Recognition of a putative zinc ribbon protein by an antibody Fv

The surface covered by this antibody Fv lay across helices and loops of a putative zinc ribbon domain-containing protein. At its center were two adjacent glutamates and a histidine, flanked on both sides by aromatic and aliphatic side chains.

Target sequence: MEICSACSMPLDNEGFVSLRKDGYVFCIYCVNENKEIKSCEDIFEGGIQYFINEEHFTRDYAEKVVRKNMYILPYWQNNPAACLEGDMLTDEEFQNLFKTS

Starting Fv: VH: DVQLQESGPSLVKPSQTLSLTCSVTGDSRTLIGWSWIRKFPGNRLEYMGYVSADGSSGYNPSLKSRISITRDTSKNQYYLDLNSVTTEDTATYYCANSSLRYWGQGTLVTVSA VL: DIVLTQSPATLSVTPGNSVSLSCRASQSVDGFLHWYQQKSHESPRLLIKFALRKLSGIPSRFSGSGSGTDFTLSINSVETEDFGMYFCQQSNDGIYTFGGGTKLEIK

Computed backbone of the complex, before any changes:
């Protein structure tokens, strides 16, 4: 299944794809009205709000989860950004988070 | 290919505790939080509460003094306890994941003397 | 609590016609508004996530619109299988709430 290159959102409907560029695909939440990729900080904040609202995380925990989730995506590996320099889950913590379900 | 199944009594007497179990099978590796919802006669849905992967739980204020939602991740089971039930707690009870994407089939619980 | 008000409570339609179902929130829920269908003897089925995101396998005749406080579920050319209850649900607050539902029935 295809996922957003900047935030990992599942793209199981083409209507959620906003931009395809340079081998990456971006969802409607990661692209501004000018068809440009949003800043790392904006995408980071959007991801935090997702986990607070949809998974009931505290903000502190959501920040660590989202930073890790974005950090491992190929887009951010190829486009390093300062907003991802901070506390994040370890590889083990990230694996355990999804494997305990 | 994930399946949720509610189990427990279908009839409970007033003042007793209603206890239900949600069993999760199939590929649930990306599902990290769990919720209980009930549907009253007359098609009204009520979100009851959740247990989160970070270990926290949260409850609908209307139920807060009577409700407990817990989990046993080793059994992949999630539990609802609702204390001091009345006939107004008669409903179909559903378990679901936190984002309410996957739902169990529901179990009707009748509270009657 | 965020109150979701759905209207109309009942919507009678002849198959082939199009309908719009309304959900209004008592305060902004941004895009954290979701739509469900529930047919008799079935569990709720998620149709639209985040106001606009149609889930895989949901027919193209379904679409969602709106943001903030006013949201619409549209069904173009209603089919007989579409009759049932429709609920909106918000996740902008830690304790989710549902609308009272709209019953879509044959005219």
């Amino acid at each position: 299944m295809e996922i957003c290159s900047a935030c990992s959102m599942p793209l199981d409907n083409e209507g959620f794809v906003s931009l395809r560029k340079d081998g990456y695909v971006f969802c409607i939440y990661c692209v501004n009205e000018n068809k440009e990729i949003k800043s790392c900080e904006d995408i980071f904040e959007g991801g935090i709000q997702y986990f607070i609202n949809e998974e009931h995380f505290t903000r502190d925990y959501a920040e660590k989860v989202v930073r890790k989730n974005m950090y491992i995506l190929p887009y951010w590996q190829n486009n390093p950004a300062a907003c991802l320099e901070g506390d994040m889950l370890t590889d083990e913590e990230f694996q355990n988070l999804f494997k305990t379900s | 290919d994930v399946q949720l199944q509610e189990s427990g009594p279908s009839l409970v007497k007033p003042s007793q505790t209603l206890s239900l179990t949600c069993s999760v099978t199939g590929d649930s590796r990306t599902l990290i939080g769990w919720s209980w919802i009930r549907k009253f006669p007359g098609n009204r849905l009520e979100y009851m509460g959740y247990v989160s992967a970070d270990g926290s739980s949260g409850y609908n204020p209307s139920l807060k003094s009577r409700i407990s939602i817990t989990r046993d991740t080793s059994k992949n089971q999630y539990y609802l306890d609702l204390n001091s039930v009345t006939t107004e707690d008669t409903a179909t009870y559903y378990c679901a994941n936190s984002s309410l994407r996957y739902w169990g089939q529901g179990t009707l619980v009748t509270v009657s003397a | 609590d965020i109150v979701l008000t759905q209207s109309p409570a009942t919507l009678s339609v002849t198959p082939g016609n199009s309908v719009s179902l309304s959900c209004r929130a008592s305060q902004s829920v941004d895009g954290f508004l979701h739509w469900y269908q529930q047919k008799s003897h079935e569990s709720p089925r998620l149709l639209i996530k985040f106001a606009l995101r149609k889930l895989s396998g949901i027919p193209s005749r379904f679409s969602g619109s709106g943001s903030g406080t006013d949201f619409t579920l549209s069904i173009n050319s209603v089919e007989t299988e579409d009759f049932g209850m429709y609920f909106c649900q918000q996740s902008n607050d830690g304790i989710y709430t549902f609308g009272g539902g709209t019953k879509l029935e044959i005219k």

The structures and binding effects described here were computed, so they are plausible estimates and not measurements. Numbering is sequential along each chain, and residues without a chain label belong to the target.

In the starting model, Glu54 was held by light-chain Lys49 and light-chain Ser91, Glu55 by heavy-chain Ser98, and His56 by tyrosines from both chains. This design was the first reference, and any variant that improved on the reference took its place.

Variant 1. Heavy-chain serine 52 was changed to aspartate, light-chain serine 91 to methionine and light-chain asparagine 92 to aspartate. The first serine had touched His56 and hydrogen-bonded to the Glu55 backbone, the second had bonded to Glu54, and the asparagine had grazed Asn53. The calculation strongly disfavored the combination. No reliable pose emerged. Added negative charge near the glutamates or added bulk at light-chain position 91 could have been responsible.

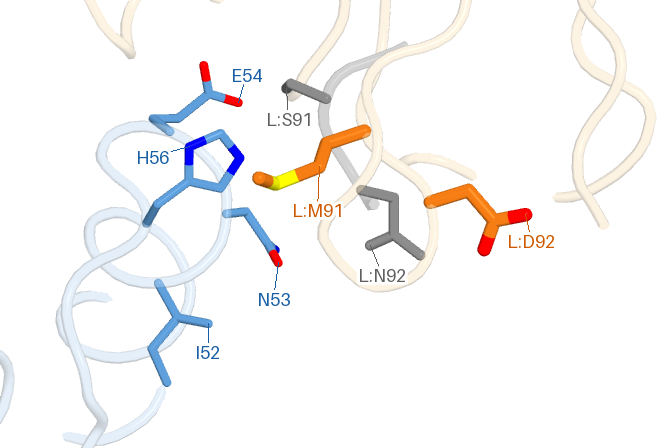
Light-chain serine 91 to methionine and asparagine 92 to aspartate, with old side chains gray, new ones orange, and target Asn53, Glu54 and His56 blue. Here and below, any dashes link polar atoms that lie close in one sampled model; the text counts only contacts that most of the models share.

Variant 2. The replacements were heavy-chain aspartate 54 to proline, heavy-chain serine 99 to glycine and light-chain serine 91 to alanine. The aspartate had rested against Tyr61, while the serines had respectively brushed and hydrogen-bonded to Glu54. The modelled interaction got weaker. Proline touched Phe57 and Tyr61, but heavy-chain Ser52 lost its bond to the Glu55 backbone. Alanine could not bond to Glu54, although light-chain His34 now did. The cost could not be assigned to one replacement.

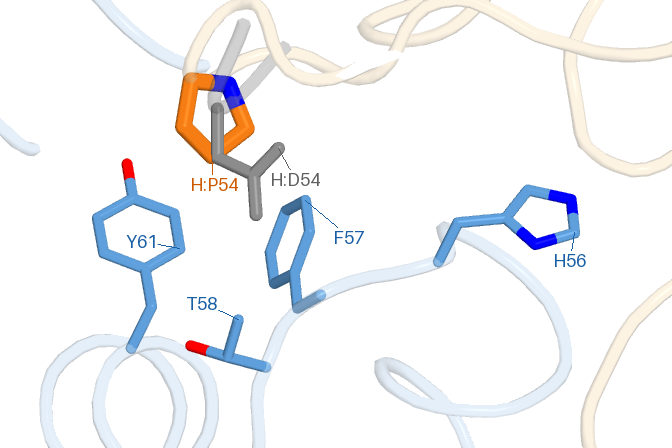
Heavy-chain aspartate 54 to proline, with target Phe57, Thr58 and Tyr61.

Variant 3. Heavy-chain aspartate 54, beside Tyr61, was changed to lysine. This variant came out behind in the prediction. Lysine still touched Tyr61, but hydrogen bonds from heavy-chain Ser52 to Glu55 and from light-chain Gly94 to His56 disappeared. The site may have suited an acidic side chain better than a basic one.

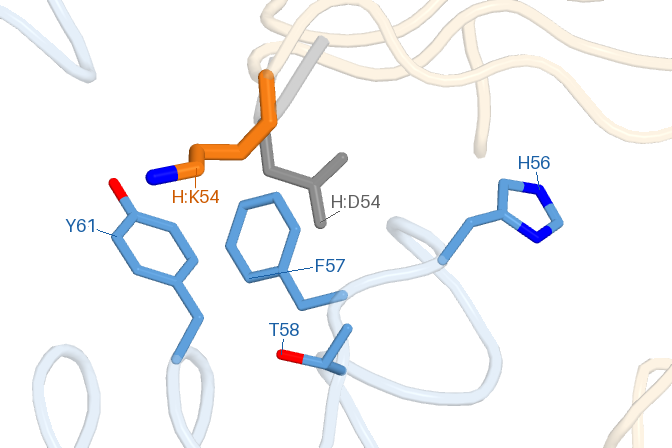
Heavy-chain aspartate 54 to lysine, with target His56, Thr58 and Tyr61.

Variant 4. Heavy-chain isoleucine 32 was changed to threonine, heavy-chain serine 52 to asparagine and light-chain arginine 53 to aspartate. The isoleucine had nestled among Glu55, Phe57, Leu97 and Phe98, and the serine had contacted Glu55 and His56. The arginine had touched Phe16 and formed a salt bridge with Asp12. Together, the replacements were predicted to diminish binding greatly. The Fv could not be placed with confidence, so lost nonpolar packing and repulsion from Asp12 remained only possible causes.

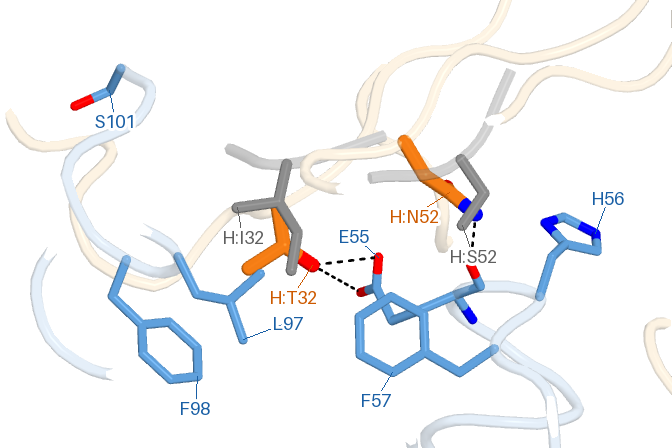
Heavy-chain isoleucine 32 to threonine and serine 52 to asparagine, with target Glu55, His56, Phe57, Leu97 and Phe98.

Variant 5. Light-chain arginine 53, the partner of Asp12 and neighbor of Phe16, was changed to leucine. The modelled interaction got stronger, and this variant became the reference. Leucine gave up the salt bridge but lay against Phe16, Ile28 and Tyr29. Covering this nonpolar patch was probably worth more than an ion pair competing with water.

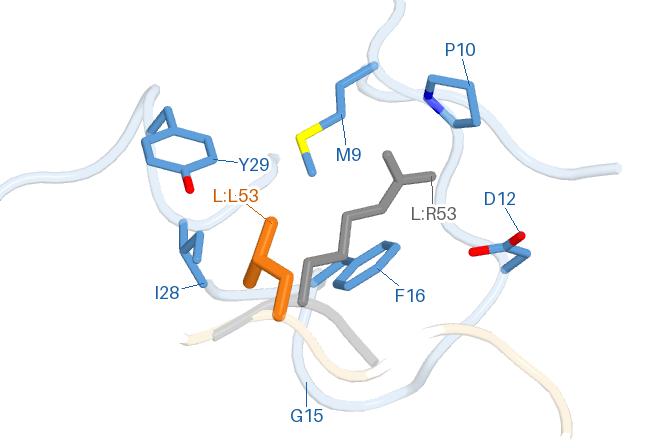
Light-chain arginine 53 to leucine, with target Asp12, Phe16, Ile28 and Tyr29.

Variant 6. Heavy-chain aspartate 54 was changed to glutamate. In the new reference, the aspartate had touched Phe57 and Tyr61 and hydrogen-bonded to the Thr58 backbone. The replacement was predicted to boost binding and was carried forward. Glutamate bonded to both the backbone and the side chain of Thr58 while staying against Tyr61. Its extra methylene apparently gave the carboxylate a better reach, outweighing the loss of the bond from heavy-chain Ser52 to Glu55.

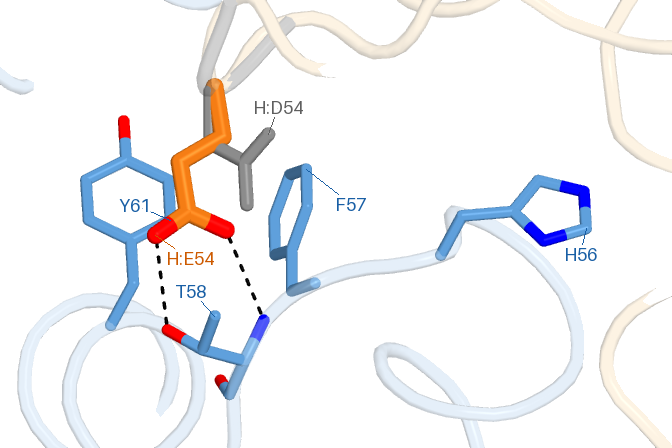
Heavy-chain aspartate 54 to glutamate, with target Phe57, Thr58 and Tyr61.

Variant 7. Heavy-chain isoleucine 32, set among Glu55, Phe57, Leu97 and Phe98, was changed to leucine. The prediction was essentially unchanged, and isoleucine stayed. Leucine traded Phe57 for Phe51, and the backbone of heavy-chain Gly33 gained a hydrogen bond to Glu55. The two isomers seemed to fill this largely nonpolar site about equally well.

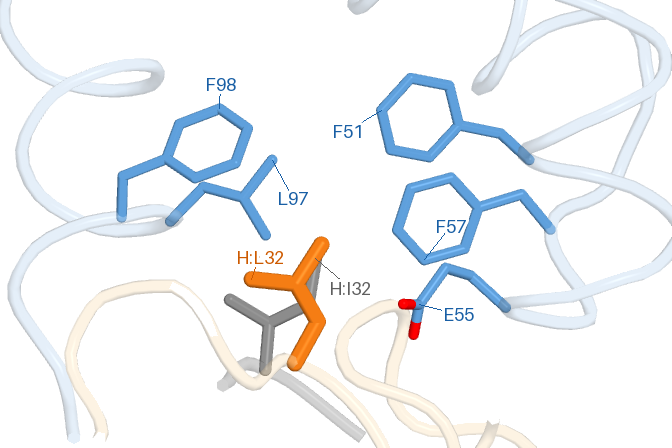
Heavy-chain isoleucine 32 to leucine, with target Phe51, Phe57, Leu97 and Phe98.

Variant 8. The replacements were heavy-chain threonine 30 to asparagine, light-chain phenylalanine 32 to tryptophan and light-chain leucine 52 to phenylalanine. The threonine had skimmed Phe98, the original phenylalanine had covered Gln49 and Asn53, and the leucine had made no lasting contact. This variant was expected to be a stronger binder, and all three replacements entered the reference. Tryptophan spanned Gln49, Tyr50, Asn53 and Glu54, while the other two new residues added no contacts. The backbones of light-chain Ser56 and light-chain Ser91 gained hydrogen bonds to Asp12 and Asn53, respectively. Broader coverage of the helix was a plausible contribution, but the tryptophan was never tested alone.

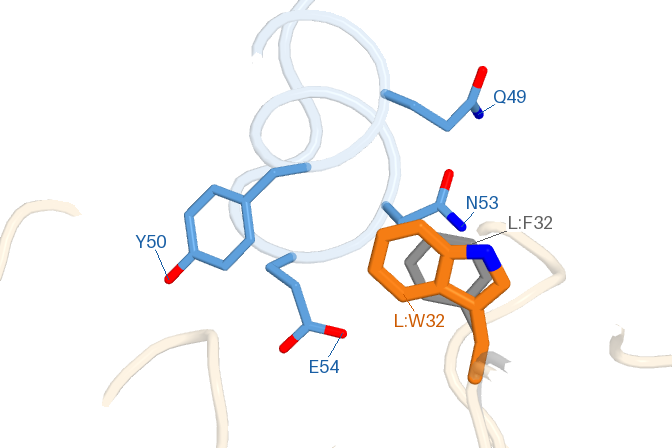
Light-chain phenylalanine 32 to tryptophan, with target Gln49, Tyr50, Asn53 and Glu54.

Variant 9. Heavy-chain glycine 33, in faint contact with Glu55, was changed to phenylalanine. The variant fell far behind in the prediction. It yielded no dependable pose, possibly because a ring could not fit where glycine had allowed a close approach to the target.

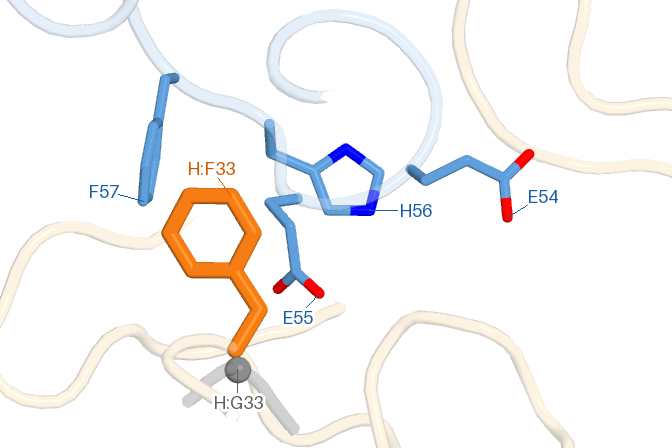
Heavy-chain glycine 33 to phenylalanine, laid onto the earlier design's pose, with target Glu54, Glu55, His56 and Phe57.

Variant 10. Heavy-chain serine 98 was changed to glutamate. The serine had hydrogen-bonded to the Glu54 backbone and the Glu55 side chain. The calculation disfavored the replacement. The new carboxylate bonded to His56 but sat close to Glu55, and three light-chain hydrogen bonds vanished, including that from light-chain Tyr96 to His56. Repulsion between the acids probably unsettled the center of the interface.

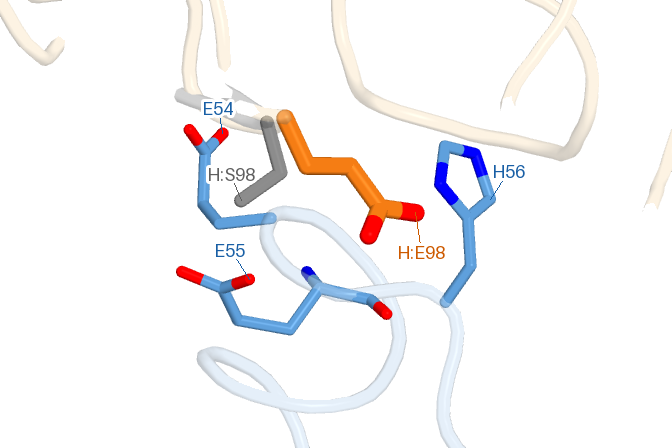
Heavy-chain serine 98 to glutamate, with target Glu54, Glu55 and His56.

Variant 11. Heavy-chain asparagine 30, which had only grazed Phe98, was changed to aspartate. Predicted binding stayed about level, and the reference was retained. Aspartate made the same marginal contact, while light-chain Leu53 lost touch with Tyr29. This peripheral position seemed indifferent to the added charge.

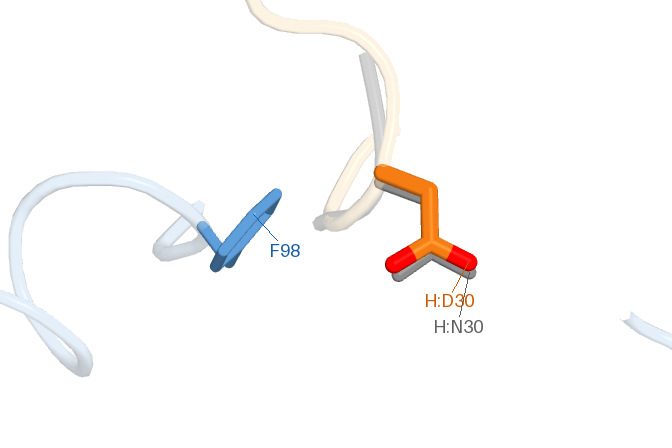
Heavy-chain asparagine 30 to aspartate, with target Phe98.

Variant 12. Light-chain serine 91 was changed to lysine. The serine had bonded to Glu54 and, through its backbone, to Asn53. The result was expected to be a much weaker binder. Lysine nevertheless formed a salt bridge with Glu54, and two hydrogen bonds appeared elsewhere, while light-chain Phe50 parted from Glu54 and light-chain Ser56 lost its bond to Asp12. These contacts did not explain so large a decline. A long, charged side chain may have been costly to bury beside a glutamate already paired with light-chain Lys49.

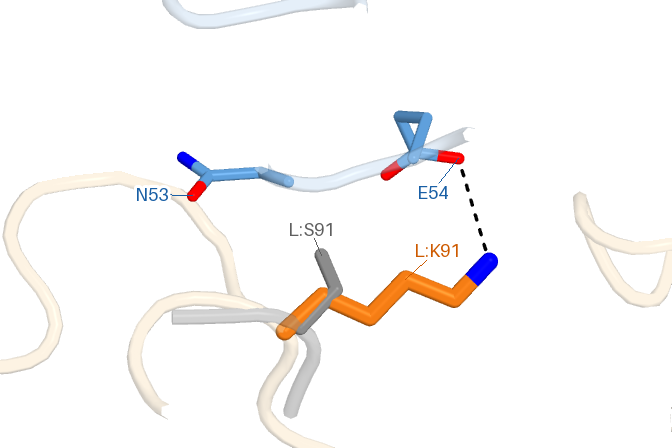
Light-chain serine 91 to lysine, with target Asn53 and Glu54.

Variant 13. Heavy-chain isoleucine 32 was changed to leucine, heavy-chain glutamate 54 to methionine and light-chain leucine 55 to methionine. The isoleucine had occupied the site around Phe57 and Phe98, the glutamate had bonded to Thr58, and the light-chain leucine had brushed Asp12 and Asn13. The modelled interaction weakened. Heavy-chain Met54 lay against Phe57, Thr58 and Tyr61 without hydrogen bonds, and the light chain lost packing against Ile28 and a bond to Asp12. Since heavy-chain Leu32 had been neutral alone, losing the Thr58 bonds was a likely cause, though the light-chain replacement may have contributed.

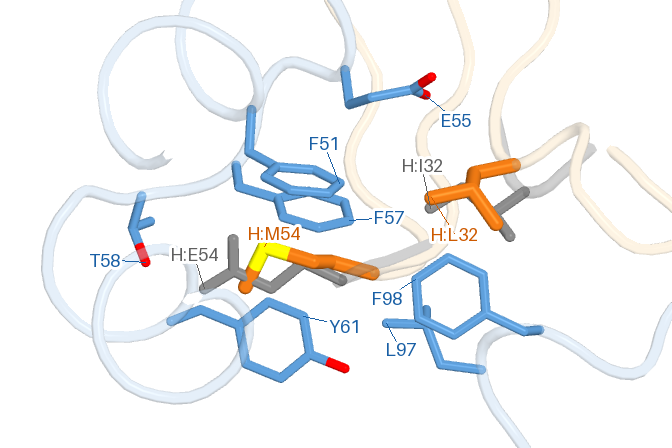
Heavy-chain isoleucine 32 to leucine and glutamate 54 to methionine, with target Phe57, Thr58, Tyr61 and Phe98.

Variant 14. Heavy-chain serine 28, which had no persistent contact with the target, was changed to threonine. The calculation showed no clear preference, so serine remained. Threonine just reached Lys99, and a backbone hydrogen bond formed between heavy-chain Asn30 and Phe98. Such contacts at the rim apparently counted for little.

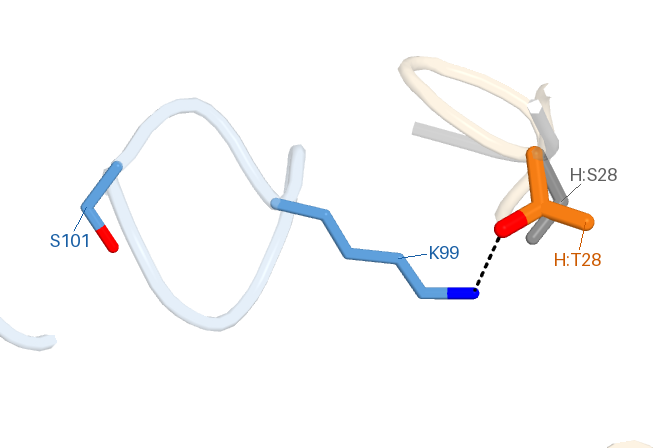
Heavy-chain serine 28 to threonine, with target Lys99 and Ser101.

Variant 15. Light-chain asparagine 92, in glancing contact with Asn53, was changed to threonine. The variant came out about even in the prediction and was not adopted. Threonine touched Asn53 just as lightly, suggesting that neither side chain contributed much.

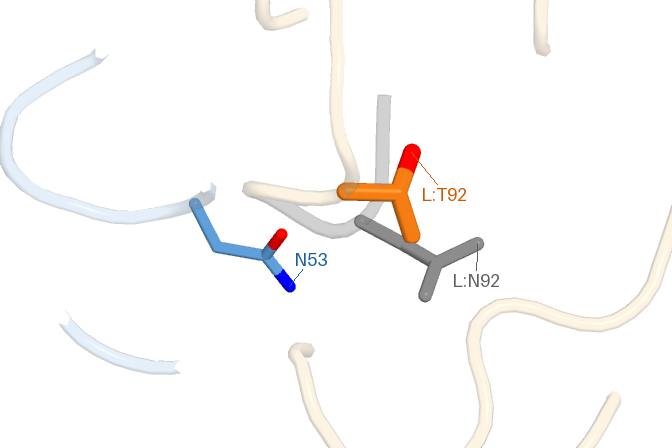
Light-chain asparagine 92 to threonine, with target Asn53.

The best design was variant 8, which carried heavy-chain Asn30 and Glu54 together with light-chain Trp32, Phe52 and Leu53. It came out far ahead of the starting Fv in the prediction, and its interface was modelled with confidence.

Final Fv: VH: DVQLQESGPSLVKPSQTLSLTCSVTGDSRNLIGWSWIRKFPGNRLEYMGYVSAEGSSGYNPSLKSRISITRDTSKNQYYLDLNSVTTEDTATYYCANSSLRYWGQGTLVTVSA VL: DIVLTQSPATLSVTPGNSVSLSCRASQSVDGWLHWYQQKSHESPRLLIKFAFLKLSGIPSRFSGSGSGTDFTLSINSVETEDFGMYFCQQSNDGIYTFGGGTKLEIK

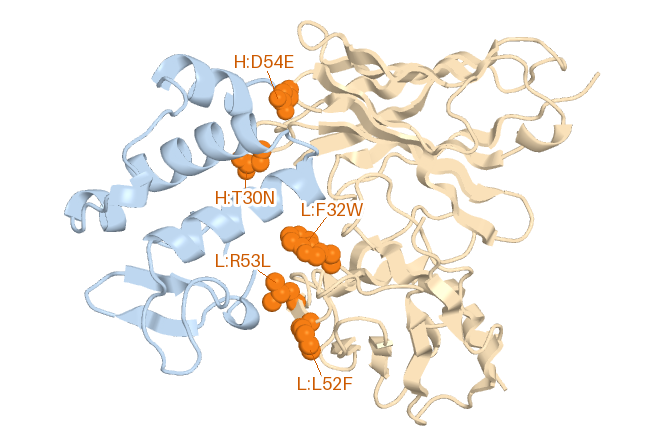
The whole final complex, with the target pale blue, the binder pale orange and side chains that differ from the start as orange spheres.

For this target, the predictions favored small polar residues at the center and broad packing on the flanks. Serines at heavy-chain position 98 and light-chain position 91 bonded to the central glutamates, supported by light-chain Lys49, while heavy-chain Tyr50 and light-chain Tyr96 held His56. On one flank, the preferred heavy chain had isoleucine or leucine at position 32 against Leu97 and Phe98, and glutamate at position 54 to reach Thr58. On the other, the preferred light chain had leucine at position 53 over Phe16, Ile28 and Tyr29, with aromatic rings at positions 32 and 50 along the helix.

The calculation disfavored a bulky ring at heavy-chain position 33, an acid at heavy-chain position 98, and lysine at heavy-chain position 54 or light-chain position 91. Although this surface was acidic, the fit of a side chain appeared to matter more for predicted binding than the chance to make a salt bridge.